# A helical minibinder against a Bacillales DNA-packaging protein

The site on this DNA-packaging protein from Bacillales sets exposed leucines and a phenylalanine among aspartates and glutamines. That is an awkward mixture to cover, because hydrocarbon gains from being buried, while carboxylates and amides pay for any water they lose unless a partner replaces it.

The target sequence is: MIKSQLDKLKIALGIKDDLQDDLLQLFLDDARNDILTWTNRVELSPSLESVQRQMATICYNMQGVEGQSSHSEGGISRSFDDLPQSIQNTINQSRLLKAVRYAT

The starting binder, 84 residues long, is: SPEDERIVAALALPLRVFRRNPIMRAFRVIQRHLEKHGDNPAVQAYIRQQGFRDPAALLAYLRREAEAYGREMARRAARRGGNQ

Every structure and binding effect described here is computed, and none is measured.

At the start, binder helix 1 lays Ile7 and Ala10 on target Leu19, and Leu13, Pro14 and Val17 across target Leu23, Phe27 and Gln63. Helix 2 sets Val29 against target Asp22, Leu23 and Leu26, with basic side chains reaching target Asp22 and Asp30. Each design is made from the best design so far and compared with it.

## Helix 1 at target Leu19, and helix 4

The Ala10→Trp binder is predicted to engage the target far less strongly than the starting design. Alanine rests its methyl group on target Leu19, whereas the tryptophan variant cannot be placed on the target with confidence. The likely trouble is that an indole needs more room than this spot offers. Ala10 stays.

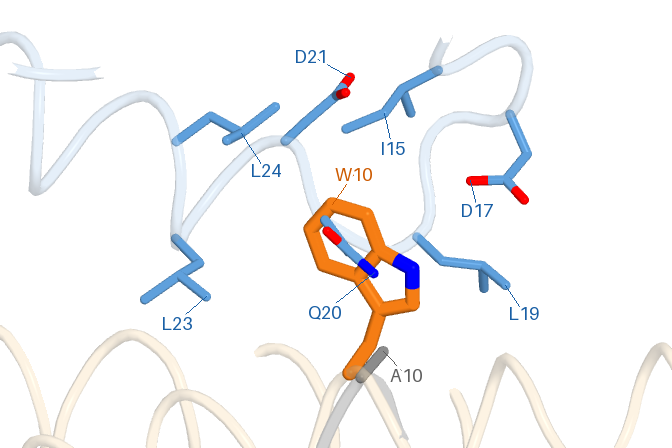
Ala10→Trp laid onto the earlier design's pose, with the old side chain gray, the new one orange and target residues, including Leu19, Gln20 and Leu23, blue. In every panel, a dashed line is a polar contact in that particular model; the text follows the consensus of the predictions, so the two can differ.

With Tyr61→His, predicted engagement intensifies. Neither side chain at this helix 4 position keeps in touch with the target, so the contacts do not explain the gain. His61 is carried forward.

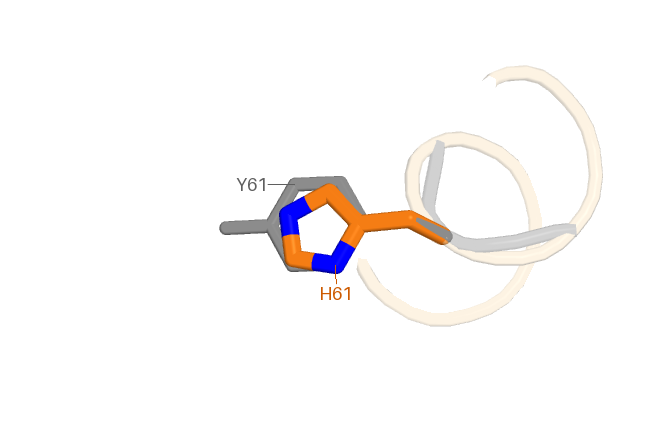
Tyr61→His, with the old binder laid onto the new pose and no target residue near enough to draw.

## Around target Phe27 and Asp30

Introduce Val17→Ile, Arg20→Gln and Lys36→Leu together and you get a large decline in predicted binding. On helix 1, Ile17 meets target Leu23, Phe27 and Gln63 as valine does, while position 20 trades contact with target Gly74 for a brush with Ser72. On helix 2, Leu36 loses lysine's faint contact with target Asp22, and binder Arg25 switches its salt bridge from target Asp30 to Asp29. No swap can be blamed individually, and none is kept.

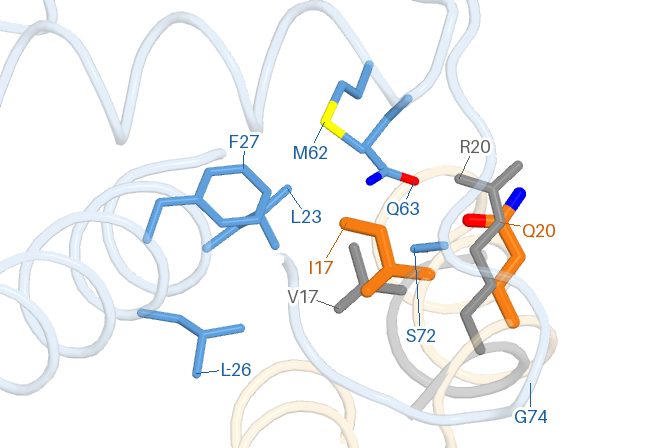
Val17→Ile and Arg20→Gln, with target Leu23, Phe27, Gln63, Ser72 and Gly74.

For Ile23→Arg, Arg25→Ser and Ala56→Asp, the computed verdict is an improved binder. In the binder's loop, Ile23 only grazes target Leu26, but Arg23 forms a salt bridge with target Asp30. Ser25 gives up the old arginine's bridge to that aspartate and most of its contact with Leu26. Binder Val17 comes off target Leu23, and Asp56, like alanine, has no steady partner. The loop may be a better place from which to reach Asp30, though this design cannot apportion credit. All three swaps are kept.

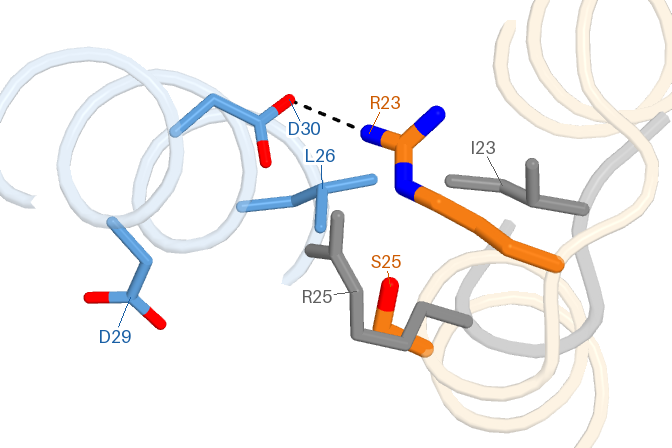
Arg25→Ser and Ile23→Arg, with target Leu26, Asp29 and Asp30.

## Helix 4 and the rim of the interface

The reversal His61→Tyr is harmful to predicted binding. Again neither residue has a lasting target contact. Histidine has now been preferred in two backgrounds, perhaps through an effect on the binder's own fold, and it stays.

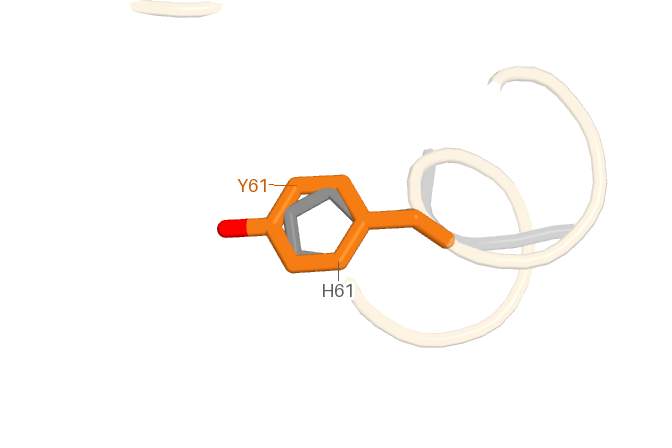
His61→Tyr, with the old binder laid onto the new pose and no target residue within drawing range.

The Arg20→Ser binder is expected to engage the target about as strongly as the best design so far. Arginine here leans on target Ile76, and serine finds no regular partner. Arg20 changes partners from model to model, which suggests that its contacts are worth little. The swap is not adopted.

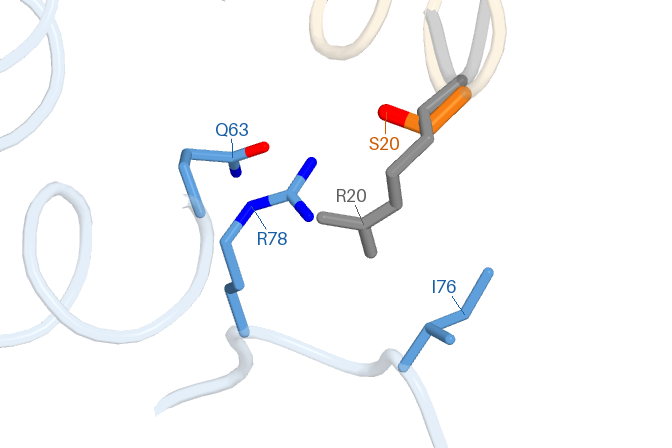
Arg20→Ser, with target Gln63, Ile76 and Arg78.

Modelled engagement strengthens with His33→Phe, on helix 2. Both rings only skim target Leu19, so no new contact accounts for it. A nonpolar ring may simply be the better neighbor for a leucine, or may sit better within the binder. Phe33 joins the best design so far.

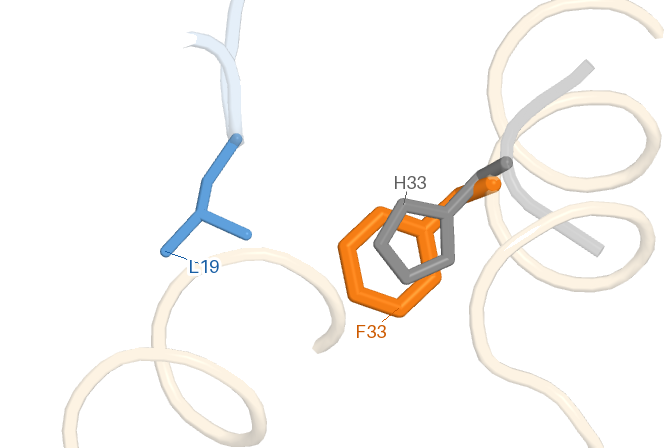
His33→Phe beside target Leu19.

## The loop after helix 1, and helix 4

Combine Asn21→Met, Arg23→Pro and Ala26→Ile and predicted binding falls steeply. Binder position 21 remains without a steady partner and position 26 still grazes target Leu26, but proline cannot keep arginine's salt bridge to target Asp30. Binder Ser25 settles onto Leu26, while Val17 and Lys36 lose target Phe27 and Asp22, respectively. The lost charge and a more constrained loop are plausible causes, though the swaps are not separated here. All are discarded.

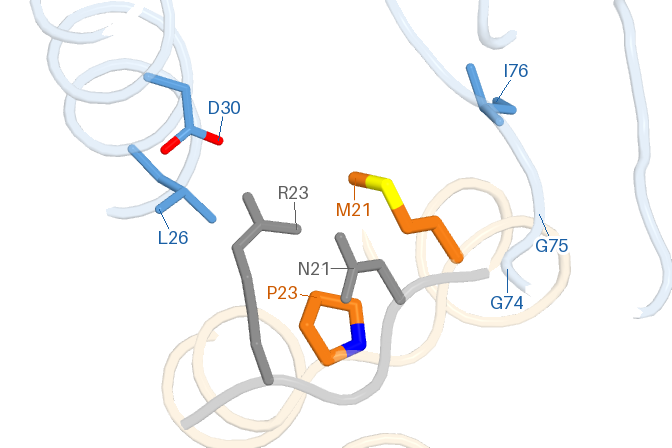
Asn21→Met and Arg23→Pro, with target Leu26, Asp30 and Gly74 to Ile76.

The prediction for Pro55→Val is an essentially equivalent binder. Neither residue holds a target contact from this part of helix 4, which fits the indifference. Pro55 remains.

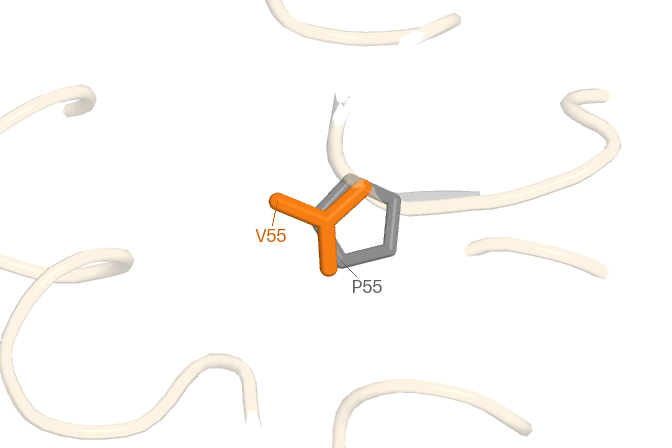
Pro55→Val, with no target residue close enough to show.

## The patch around target Leu23

On helix 1, Leu13→Asp is computed to hurt binding. Leucine lies against target Leu23, Tyr60 and Gln63. Aspartate retains Gln63 and gains a hydrogen bond to target Gln20, but leaves the leucine and tyrosine, and binder Arg32 loses its salt bridge to target Asp22. The new bond apparently does not repay these losses, and the swap is dropped.

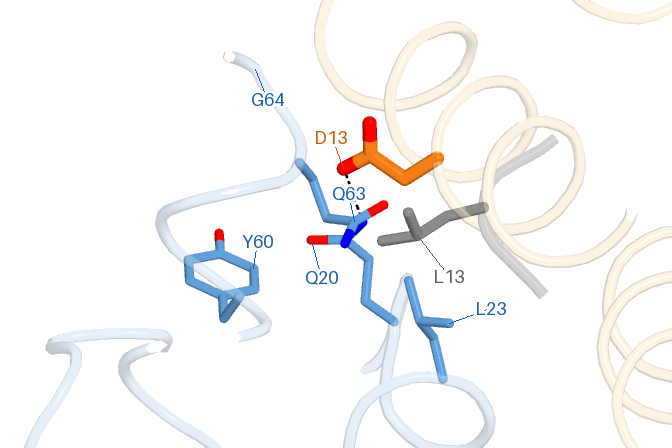
Leu13→Asp among target Gln20, Leu23, Tyr60 and Gln63.

The Leu13→Glu binder is predicted to hold the target less strongly than the best design so far. Despite its extra methylene, glutamate keeps only target Gln63 among leucine's partners. Both acids abandon target Leu23 and Tyr60, which points to a need for hydrocarbon here. Leu13 stays.

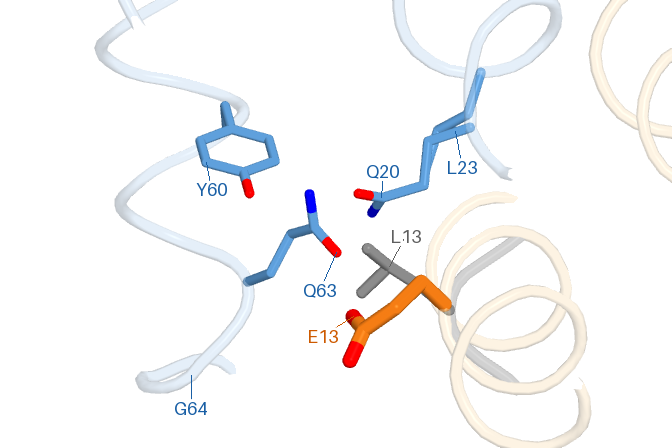
Leu13→Glu among target Gln20, Leu23, Tyr60 and Gln63.

With Leu13→Tyr, Phe33→Ala and Lys36→Ser, predicted engagement wanes. Tyrosine still covers target Leu23 and Gln63 but misses Tyr60, Ala33 no longer reaches target Leu19, and Ser36 forfeits the salt bridge to target Asp22. Each swap removes something, so any could contribute, and none is carried forward.

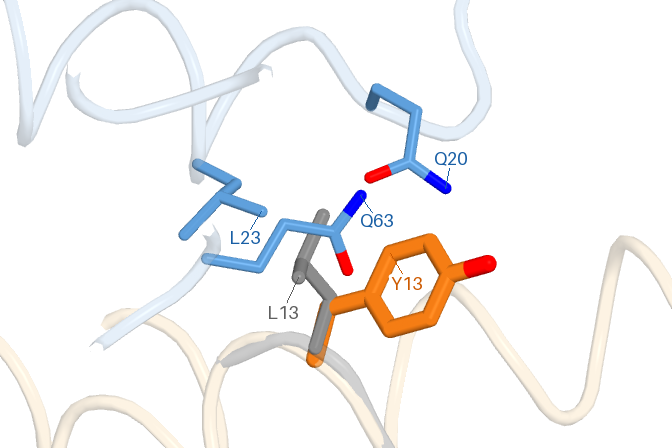
Leu13→Tyr, with the old binder laid onto the new pose, beside target Gln20, Leu23 and Gln63.

Make the swap Val29→Ile on helix 2 and you get a decline in modelled binding. Valine fits against target Asp22, Leu23 and Leu26, and isoleucine, although larger, loses Leu23. Binder Arg32 also stops lying against Asp22, and Lys36 loses its salt bridge there. I suspect that the added bulk disturbs the seating of the helix. Val29 is retained.

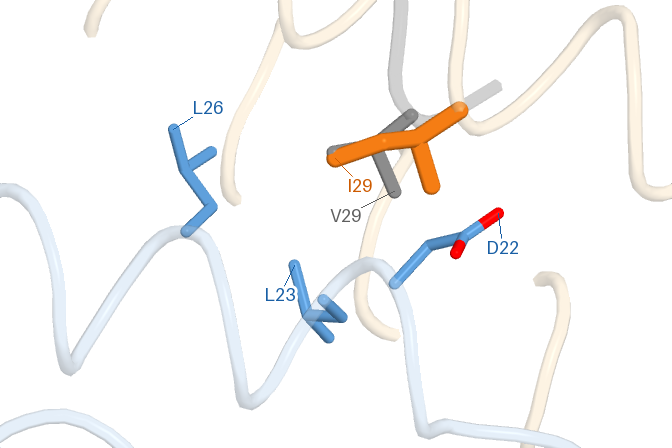
Val29→Ile against target Asp22, Leu23 and Leu26.

## Along helix 1 from target Leu19

Ala10→Met is very harmful to predicted binding. Methionine keeps alanine's contact with target Leu19 and adds Gln20, but binder Ile7 comes away from Leu19. As with tryptophan, the inference is that a large side chain prevents the close approach that alanine allows. The swap is rejected.

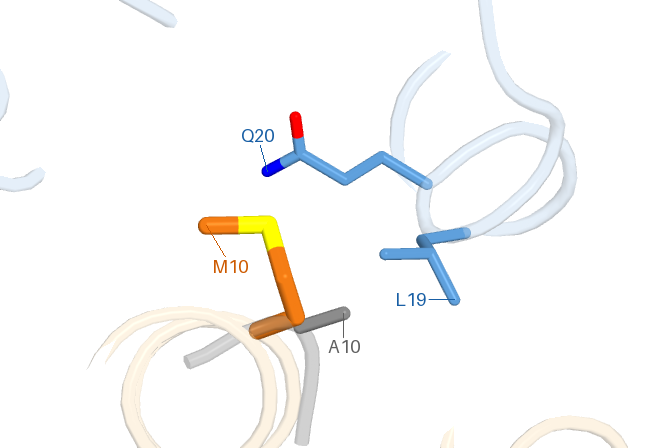
Ala10→Met beside target Leu19 and Gln20.

The Ile7→Trp binder is computed to engage the target about as well as the best design so far. Tryptophan rests on target Leu19 as isoleucine does, although binder Leu13 loses target Leu23. Just one helical turn from Ala10, there seems to be room for bulk but no reward for it. Ile7 stays.

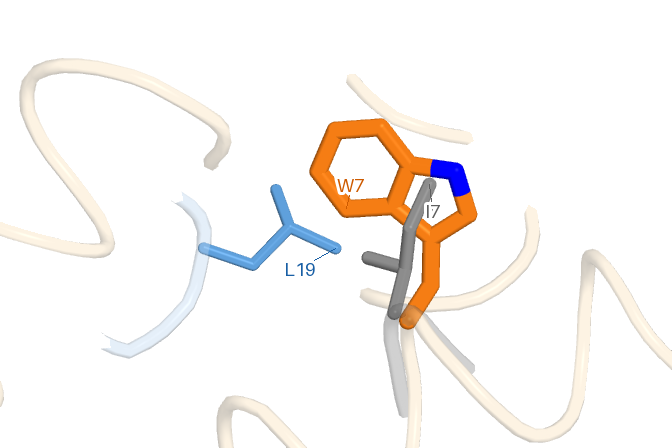
Ile7→Trp beside target Leu19.

With Ala10→Leu, Arg20→His and Val29→Met, predicted engagement weakens sharply. Leu10 and Met29 keep their predecessors' partners. His20 exchanges arginine's glancing contacts around target Gln63 and Gln68 for a hydrogen bond to the backbone of target Ser69 and contact with Ser70. The whole binder shifts, so that its Arg16 meets target Glu66 and its Arg23 lies against target Asp30 and pairs with Asp34. Meanwhile binder Ile7 leaves target Leu19, and Leu13 and Pro14 leave target Leu23. Crowding at positions 10 and 29 would fit the earlier single swaps, though this design cannot establish it. Nothing is kept.

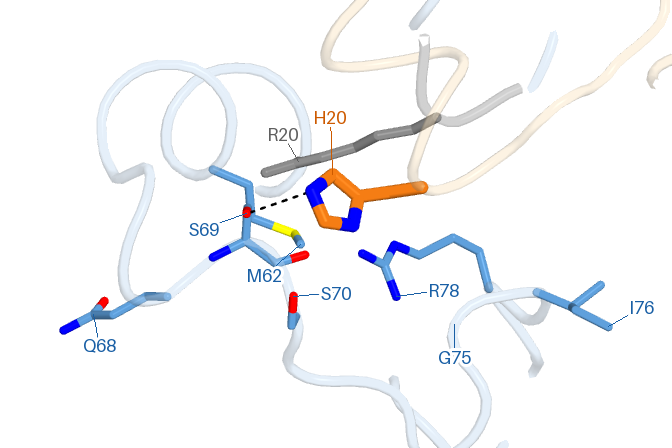
Arg20→His, with target residues including Met62, Gln68, Ser69 and Ser70.

## Target Leu26 and its flanking aspartates

Introduce Arg16→Asn, Ser25→Trp and Ala26→Trp and the result is a large drop in expected binding. Beforehand, binder Arg16 donates a hydrogen bond to the backbone of target Gln63, and Ser25 and Ala26 lightly touch target Leu26. Afterwards there is no reliable placement from which to read contacts. Adjacent indoles may overfill the space, and the shorter asparagine may miss the backbone. The design is set aside.

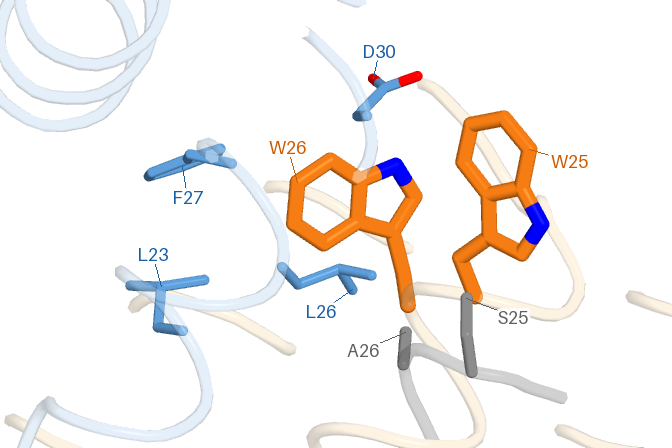
Ser25→Trp and Ala26→Trp, with target Leu23, Leu26, Phe27 and Asp30.

For Arg23→Met, the computed verdict is an impaired binder. Methionine is long and flexible but uncharged, and it loses the salt bridge to target Asp30 without finding another contact. This suggests that charge is what counts at this loop position, consistent with the designs carrying isoleucine or proline there. Arg23 stays.

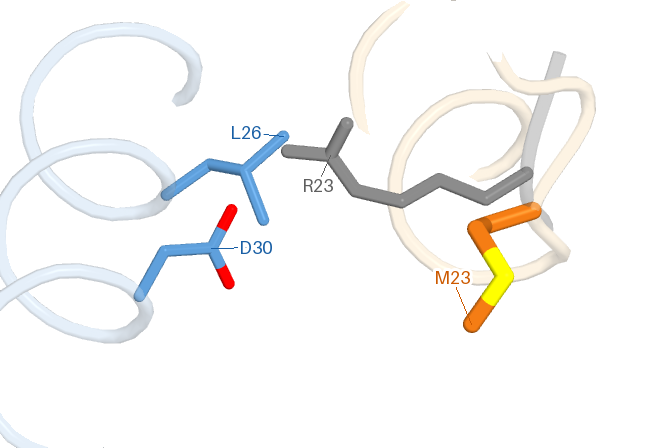
Arg23→Met, with target Leu26 and Asp30.

On helix 2, Arg32→Val is detrimental to predicted binding. Arginine both lies along target Asp22 and pairs with its carboxylate, whereas valine hardly reaches it. Length and charge probably both matter, and Arg32 is kept.

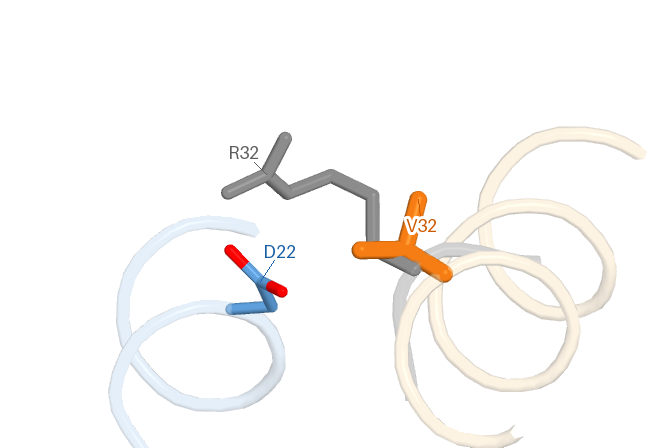
Arg32→Val beside target Asp22.

## The interface as a whole

The best design overall carries Ile23→Arg, Arg25→Ser, His33→Phe, Ala56→Asp and Tyr61→His. It is predicted to bind far better than the starting design, and its interface is modelled with confidence.

Its sequence is: SPEDERIVAALALPLRVFRRNPRMSAFRVIQRFLEKHGDNPAVQAYIRQQGFRDPDALLAHLRREAEAYGREMARRAARRGGNQ

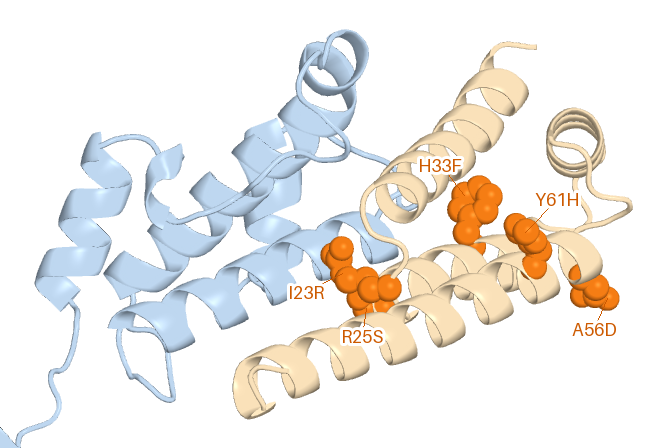
The whole final complex, with the target pale blue, the binder pale orange and side chains that differ from the start as orange spheres.

The predictions favor a close-fitting nonpolar center built from modest side chains. Binder Ile7 and Ala10 cover target Leu19, Leu13 and Pro14 cover target Leu23, Val17 meets target Phe27, and Val29 spans target Asp22, Leu23 and Leu26. Among the residues tried, position 10 does best as a small alanine, position 29 as valine, and position 13 as a leucine that also reaches target Tyr60.

Around that center, they favor long, positively charged side chains: binder Arg23 for target Asp30, and Arg32 and Lys36 for target Asp22, with Arg16 bonding to the backbone of target Gln63. Single swaps support Arg23 and Arg32, whereas Lys36 and Arg16 are changed only alongside other residues. Binder Phe33 and His61 are also preferred, for reasons the contacts leave open, while Trp7, Ser20 and Val55 make little difference.

On these predictions, the things to avoid are extra bulk at binder positions 10 and 29, an acid at 13, and loss of the arginines that face the target's aspartates. New contacts at the edge are not expected to make up for lifting the binder off the target's leucines.